# Mutating a minibinder against a Dictyoglomus biotin attachment protein

The target is the biotin attachment protein from Dictyoglomus: MVKNIVMPKVSDVMENGTVTTWLKKEGEKIQKGEPLLEIEVEKAIMEIESEYDGYLRKILVKEGETVPVGTVLAYVTDTLDEEIPE

The starting binder is: DEEERIIRAFARRRSRETGLPEELVVDVFRFMLRFNRRRGMILDLDIIRDLLADPYIFRVFLRMYRRYVAR

Computed backbone of the complex, before any changes:
Amino acid sequence: MVKNIVMPKVSDVMENGTVTTWLKKEGEKIQKGEPLLEIEVEKAIMEIESEYDGYLRKILVKEGETVPVGTVLAYVTDTLDEEIPE
Amino acid sequence: DEEERIIRAFARRRSRETGLPEELVVDVFRFMLRFNRRRGMILDLDIIRDLLADPYIFRVFLRMYRRYVAR
Repeated sequence: MVKNIVMPKVSDVMENGTVTTWLKKEGEKIQKGEPLLEIEVEKAIMEIESEYDGYLRKILVKEGETVPVGTVLAYVTDTLDEEIPE
Repeated sequence: DEEERIIRAFARRRSRETGLPEELVVDVFRFMLRFNRRRGMILDLDIIRDLLADPYIFRVFLRMYRRYVAR
């Protein structure tokens, strides 16, 4: 099953966030609670943790890109052989 | 110094609001400053104070602090 990592709303006033660093690579196994990336919001950088166990399959938003809250940042699947959206 | 005074004033207030030890709040505040400064962010103390006043953002930095420092 494909699960989405989305740009989280980390404050009431947040509209956009910037991906600054991915801490995991495509194909890497991840656990719930594990740091996946750092984002910049309101001039401060913070870590975003995985909500899922699984595999980080595809990164859709690259380092340096600013996107709205709710934008899909990456796909996570239970296994490496699952199909993922284009 | 002025930074220490600002951090302590915030921590005292936050400690009263949340029940967390004042020293823990000081440590989280300093951790957030250090974490961001090493990444090249130019952080005004007023900005950090306002951000950490948000309970969700504070919780994010508290979890980060526990992950990297308090172990």

Every structure and binding outcome here is a computed prediction, and nothing has been measured.

## 1. I57E and R63Q

In the starting binder, the first incumbent, helix 4 rests I57 on target V10 and pairs R63 with target E49. Does the I57E, R63Q design bind more tightly?

No, predicted binding is far weaker, with no reliable placement on the target. Charging a hydrophobic contact and removing a salt bridge could both hurt.

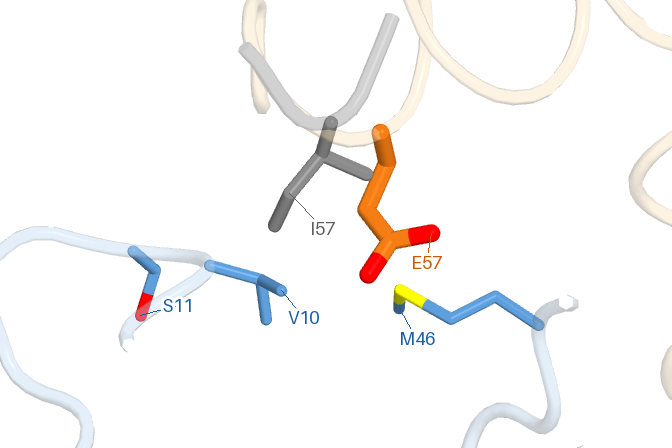
I57E overlaid on the incumbent's pose, with the old side chain gray, the new one orange and target V10, S11 and M46 blue. Dashes in these pictures mark polar contacts in a single prediction; some don't hold up in repeat predictions, and the text doesn't count them.

## 2. M41K and L43E

In a binder loop, M41 lies against target E40, K43 and I45, while L43 grazes target K43. Would M41K with L43E be a step backward?

No, the prediction is more like standing still, so the incumbent stays. K41 keeps target I45 and forms a salt bridge with target E40, while E43 makes no lasting contact. Binder L51 gains target A44, and binder Y56 gains target S11 and D12. These additions may only offset the methionine's lost packing.

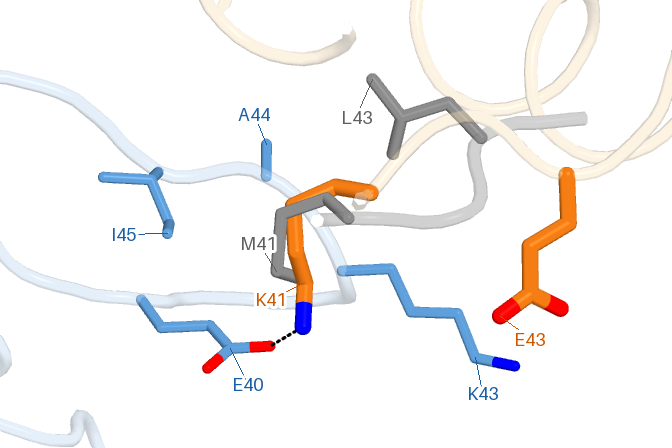
M41K and L43E beside target E40, K43, A44 and I45.

## 3. N36G and Y68M

Binder N36, in helix 2, touches target A44 and I45 and hydrogen-bonds to the I45 backbone. Binder Y68, in helix 4, hydrogen-bonds to target E47. Do N36G and Y68M make the association less stable?

Yes, it is predicted to be far less stable, with no clear binding mode. Neither replacement can supply the original side-chain hydrogen bond, and glycine may loosen the helix.

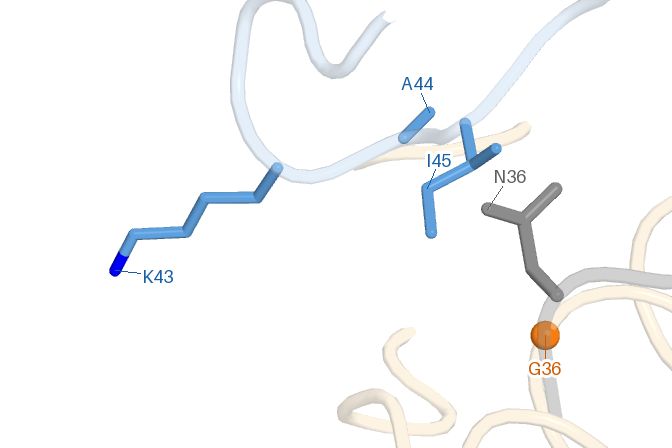
N36G overlaid on the incumbent's pose, near target K43, A44 and I45.

## 4. N36G and L43Q

Binder N36 holds the target's backbone at I45, whereas loop residue L43 only brushes target K43. In what direction, if any, would N36G with L43Q move binding?

Sharply downward in the prediction, leaving the complex uncertain. Two setbacks sharing N36G cast suspicion on losing the asparagine, although neither isolates it.

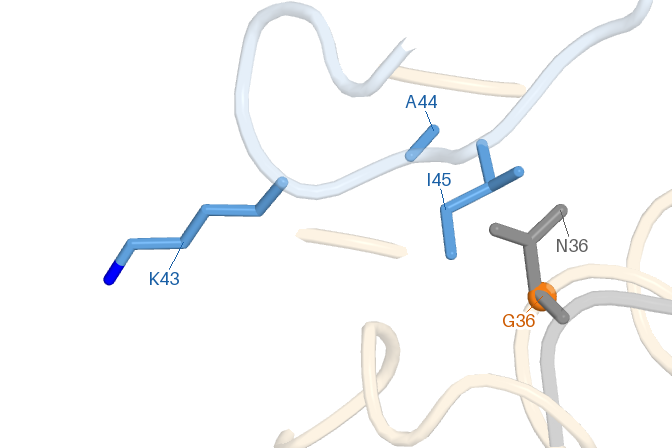
N36G superimposed on the incumbent's pose, with target K43, A44 and I45.

## 5. F35H and R67D

Binder F35, in helix 2, leans on target I45. Binder R67, in helix 4, touches target P35, hydrogen-bonds to the G33 backbone and forms salt bridges with E47 and E49. What's the verdict on F35H with R67D?

Unfavourable, with far weaker predicted binding and no dependable pose. The target's glutamates probably repel aspartate, and histidine offers a less hydrophobic surface than phenylalanine.

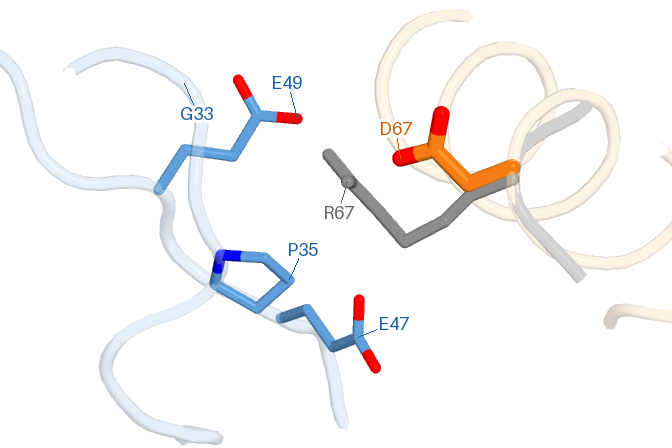
R67D with target G33, P35, E47 and E49.

## 6. N36I and R39D

One helical turn from N36 and its bond to the target's backbone, binder R39 touches target I45 and forms a salt bridge with E38. Does the N36I, R39D design bind more tightly than the incumbent?

No, computed binding is much weaker, and the docking is uncertain. Isoleucine's side chain cannot hydrogen-bond, and aspartate likely turns attraction to target E38 into repulsion.

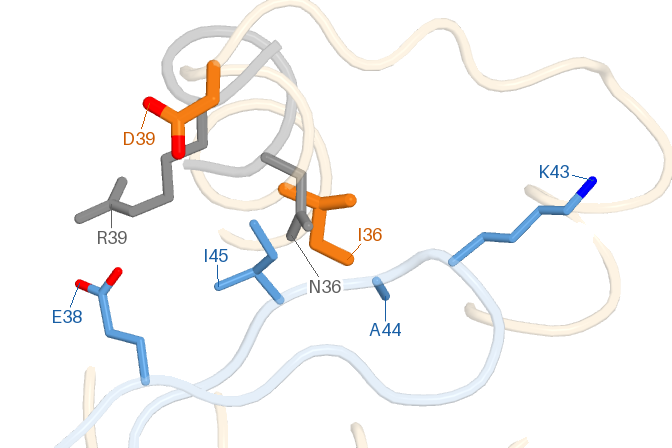
R39D and N36I overlaid on the incumbent's pose, near target E38, K43, A44 and I45.

## 7. Y56F and R63F

In the binder's helix 4, Y56 skims target V10 and R63 pairs with target E49. Would Y56F with R63F be a step backward?

Yes, predicted binding worsens, and no trustworthy arrangement emerges. Losing the salt bridge is a plausible cause, though the missing tyrosine hydroxyl could also matter.

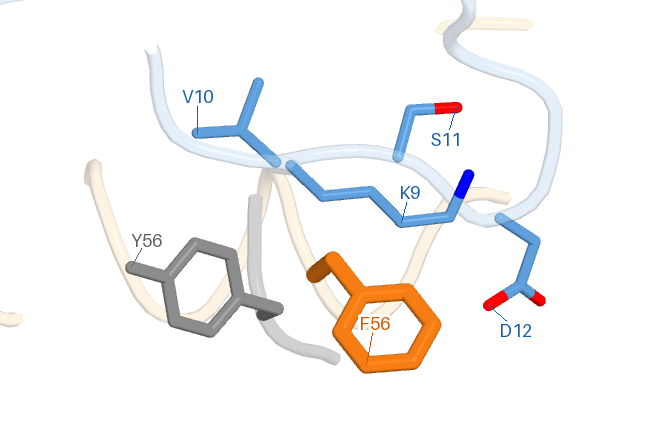
Y56F with target K9, V10, S11 and D12.

## 8. M32V and R39N

In the binder's helix 2, M32 just reaches target A44, while R39 engages target E38 and I45. Do M32V and R39N destabilize the association?

Yes, the modelled association is far less stable and poorly defined. Asparagine lacks arginine's reach and charge, and branched valine may suit the helix less well than methionine.

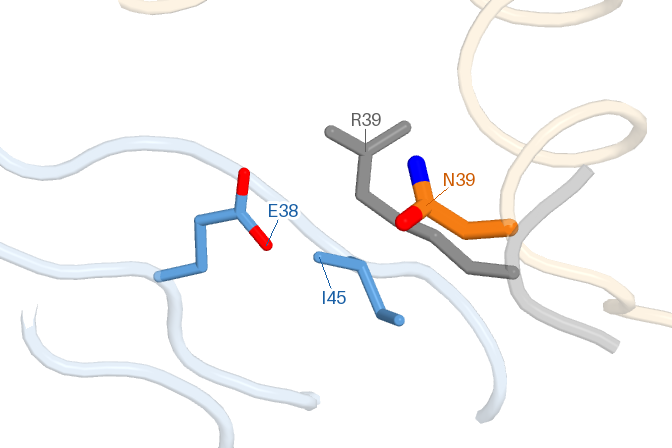
R39N with target E38 and I45.

## 9. R39L and D54E

Binder R39 pairs with target E38, and binder D54, in a loop, lightly touches target V10, S11 and D12. Which way, if any, would R39L with D54E move binding?

Steeply downward, by prediction, with no settled pose. Acidic, polar and hydrophobic replacements for R39 have all fared badly, suggesting its positive charge matters, although each comes with a second mutation.

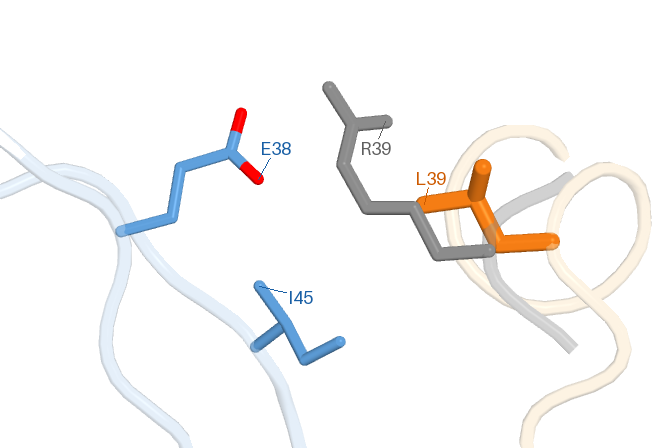
R39L overlaid on the incumbent's pose, near target E38 and I45.

## 10. D54E and M64E

Binder D54 borders the target's V10 loop, while M64, in helix 4, lies against target M46 and E47. What's the verdict on D54E with M64E?

Strongly unfavourable for predicted binding, and the binder's position is unresolved. E64 would put a negative charge beside the target's methionine and glutamate, probably suiting neither.

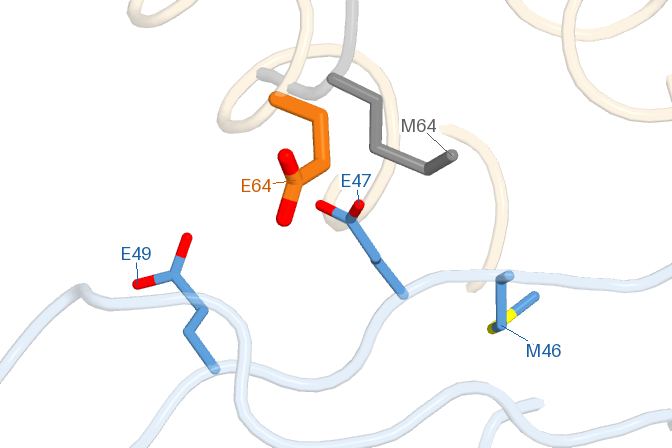
M64E with target M46, E47 and E49.

## 11. F35D and D54E

Binder F35 covers target I45, and binder D54 grazes target V10, S11 and D12. Does the F35D, D54E design bind more tightly?

No, expected binding is weaker, without a convincing pose. Aspartate probably forfeits the ring's hydrophobic packing. D54E never appears alone, so its share is unknown, and the starting binder remains the incumbent.

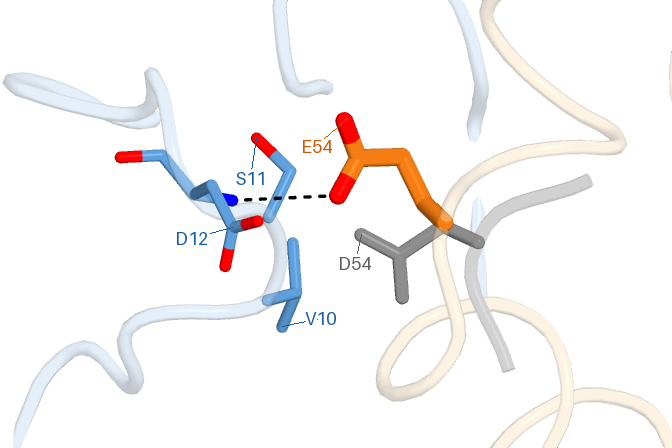
D54E with target V10, S11 and D12.

## 12. L33V and R71Q

Neither L33, in the binder's helix 2, nor R71, at its C-terminus, consistently touches the target. Would L33V with R71Q be a step backward?

No, it is a predicted step forward, and both mutations enter the new incumbent. Neither new residue makes steady contact, but binder I47 now meets target K43 and binder Y56 meets target D12. A subtle shift in the fold is possible, though contacts at the mutated sites do not explain the gain.

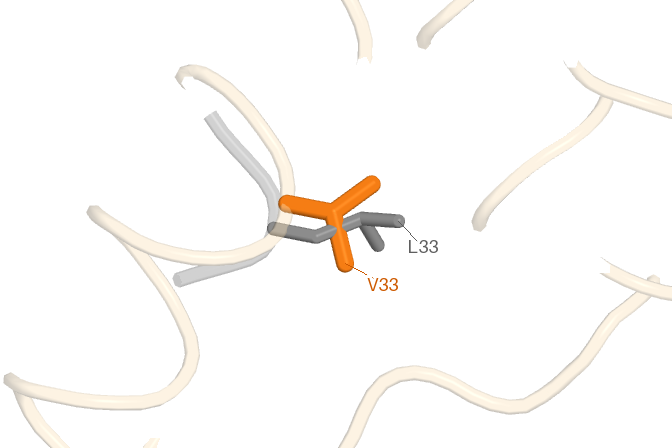
L33V, with no target residue near enough to draw.

## 13. M41V and Y56G

Binder M41 spans target E40, K43 and I45, and binder Y56 now rests on target S11 and D12. Do M41V and Y56G make the association less stable?

No, it is predicted to become far more stable, and this design becomes the incumbent. V41 touches only target I45, and G56 merely grazes target V10. Binder R63 loses its salt bridge to target E49, and binder Y68 lets go of target E47, so those interactions appear dispensable here. Smaller side chains may let the binder seat better between the target's loops, but neither mutation can be credited alone.

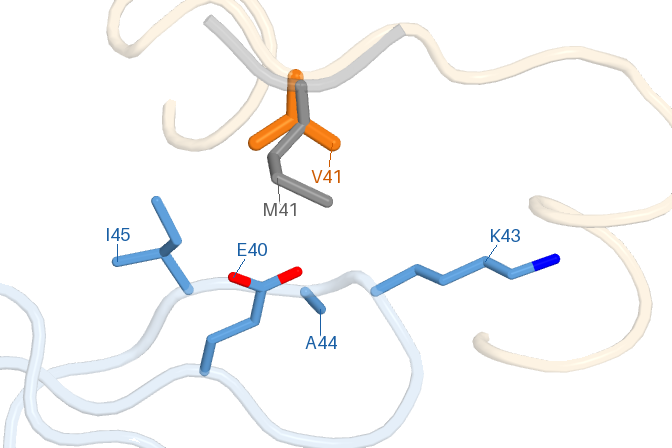
M41V with target E40, K43, A44 and I45.

## 14. V41I and F61W

Binder V41 sits on target I45, and F61, in helix 4, sits on target M46. In what direction, if any, would V41I with F61W move binding?

Far downward in the prediction. I41 retains target I45, but W61 hardly reaches target M46. Binder F35 and R39 lose packing against target E47 and E38 respectively, while binder R67 and Y68 gain hydrogen bonds to target G33 and E47. The added bulk may tilt the binder out of a snug fit.

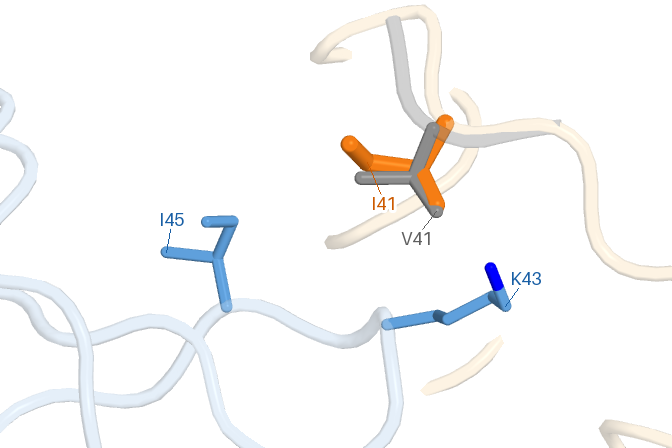
V41I with target K43 and I45.

## 15. R34E and I47D

Binder R34, in helix 2, has no regular target contact, while I47, in helix 3, touches target K43. What's the verdict on R34E with I47D?

Neutral: predicted binding is about the same, and neither mutation is kept. E34 stays unengaged, D47 adds a salt bridge to target K43, and binder Y68 regains target E47. Lost packing by binder F35 and R39, or the cost of stripping water from the charges, may cancel these gains.

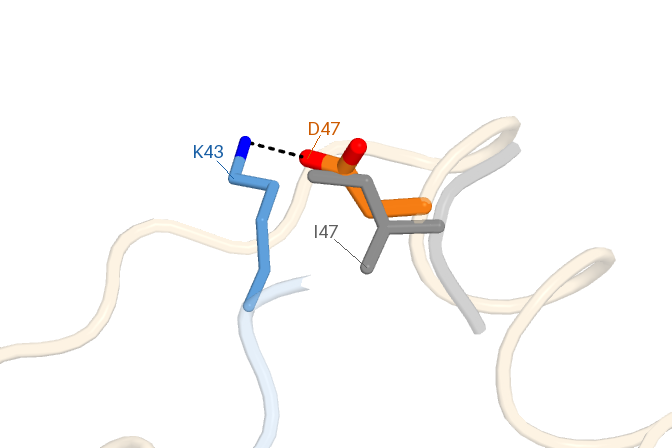
I47D with target K43.

## 16. I57E and V60I

Binder I57 shares a backbone hydrogen bond with target V10 and touches target M46. Binder V60, also in helix 4, contacts both. Does the I57E, V60I design bind more tightly than the incumbent?

No, modelled binding is far weaker, with no reliable pose. As in design 1, glutamate probably mismatches this hydrophobic patch, and the larger I60 may add crowding.

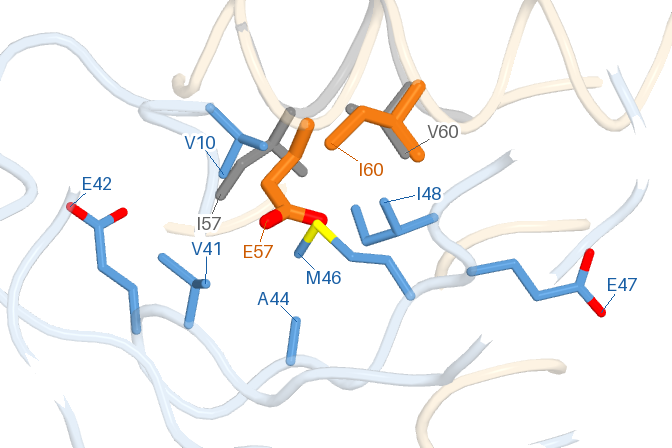
V60I and I57E overlaid on the incumbent's pose, with target residues including V10, A44 and M46.

## 17. R12A and F35Y

Binder R12, in helix 1, has no stable target contact, whereas F35 lies against target I45 and E47. Would R12A with F35Y be a step backward?

No, predicted binding roughly holds its ground, and the incumbent stays. A12 remains unengaged. Y35 keeps target I45 and trades E47 packing for a hydrogen bond to target E38, while binder Y68 regains target E47. Retaining a large aromatic ring probably preserves the important packing.

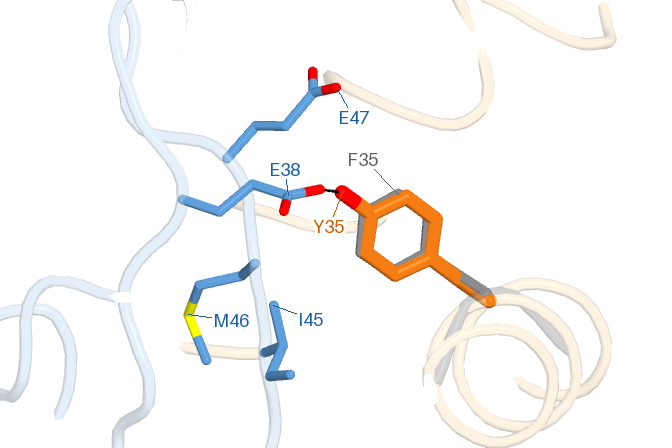
F35Y with target E38, I45, M46 and E47.

## 18. N36F and R67H

Binder N36 hydrogen-bonds to the backbone of target I45, and binder R67 touches target P35 while pairing with E47 and E49. Do N36F and R67H make the association less stable?

Yes, predicted stability falls sharply, leaving no clear pose. Phenylalanine cannot replace the hydrogen bond, and the shorter, mostly neutral histidine is unlikely to bridge the glutamates.

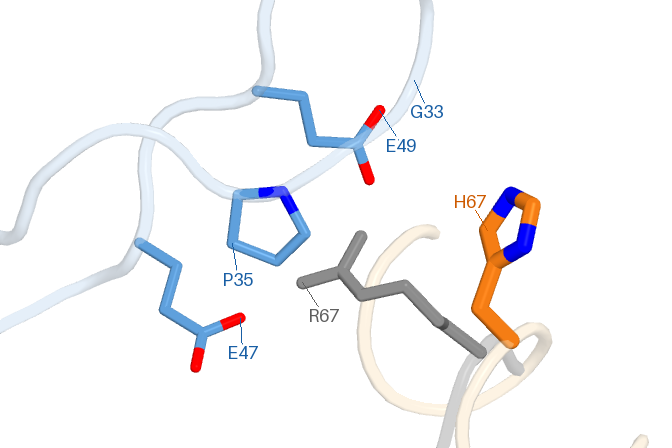
R67H overlaid on the incumbent's pose, near target G33, P35, E47 and E49.

## What does this target want from a binder?

The best overall is design 13, which carries L33V, M41V, Y56G and R71Q and is predicted to bind far better than the start: DEEERIIRAFARRRSRETGLPEELVVDVFRFMVRFNRRRGVILDLDIIRDLLADPGIFRVFLRMYRRYVAQ

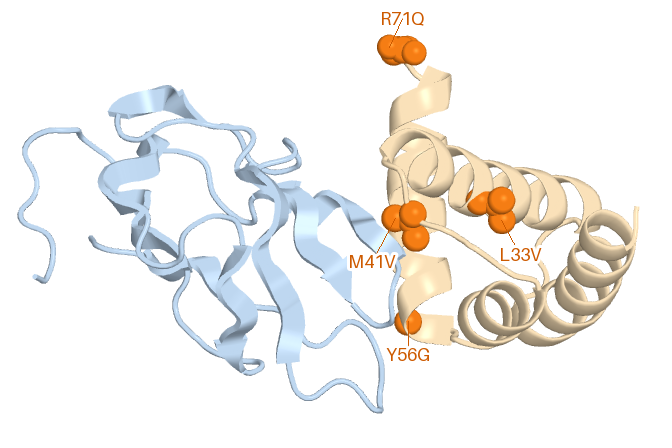
The final complex, with the target pale blue, the binder pale orange and side chains that differ from the start as orange spheres.

The predictions favor hydrophobic cover for the target's A44–M46 strand and nearby V10. On the binder, that means an aromatic at 35 and a compact V41 over target I45, L51 against target A44, and I57, V60, F61 and M64 around target M46. They also favor binder N36 for bonding to the strand's backbone, and long, positive side chains at 39 and 67, facing target E38 and the E47–E49 pair respectively. Small residues at binder positions 41 and 56 do well together.

Because the mutations come in pairs, advice on single positions is an inference. The predictions argue against acids at binder positions 35, 39, 57, 64 and 67, against replacing N36 or R39, and against enlarging 41 and 61 together. Designs that add salt bridges at the rim show no clear predicted gain.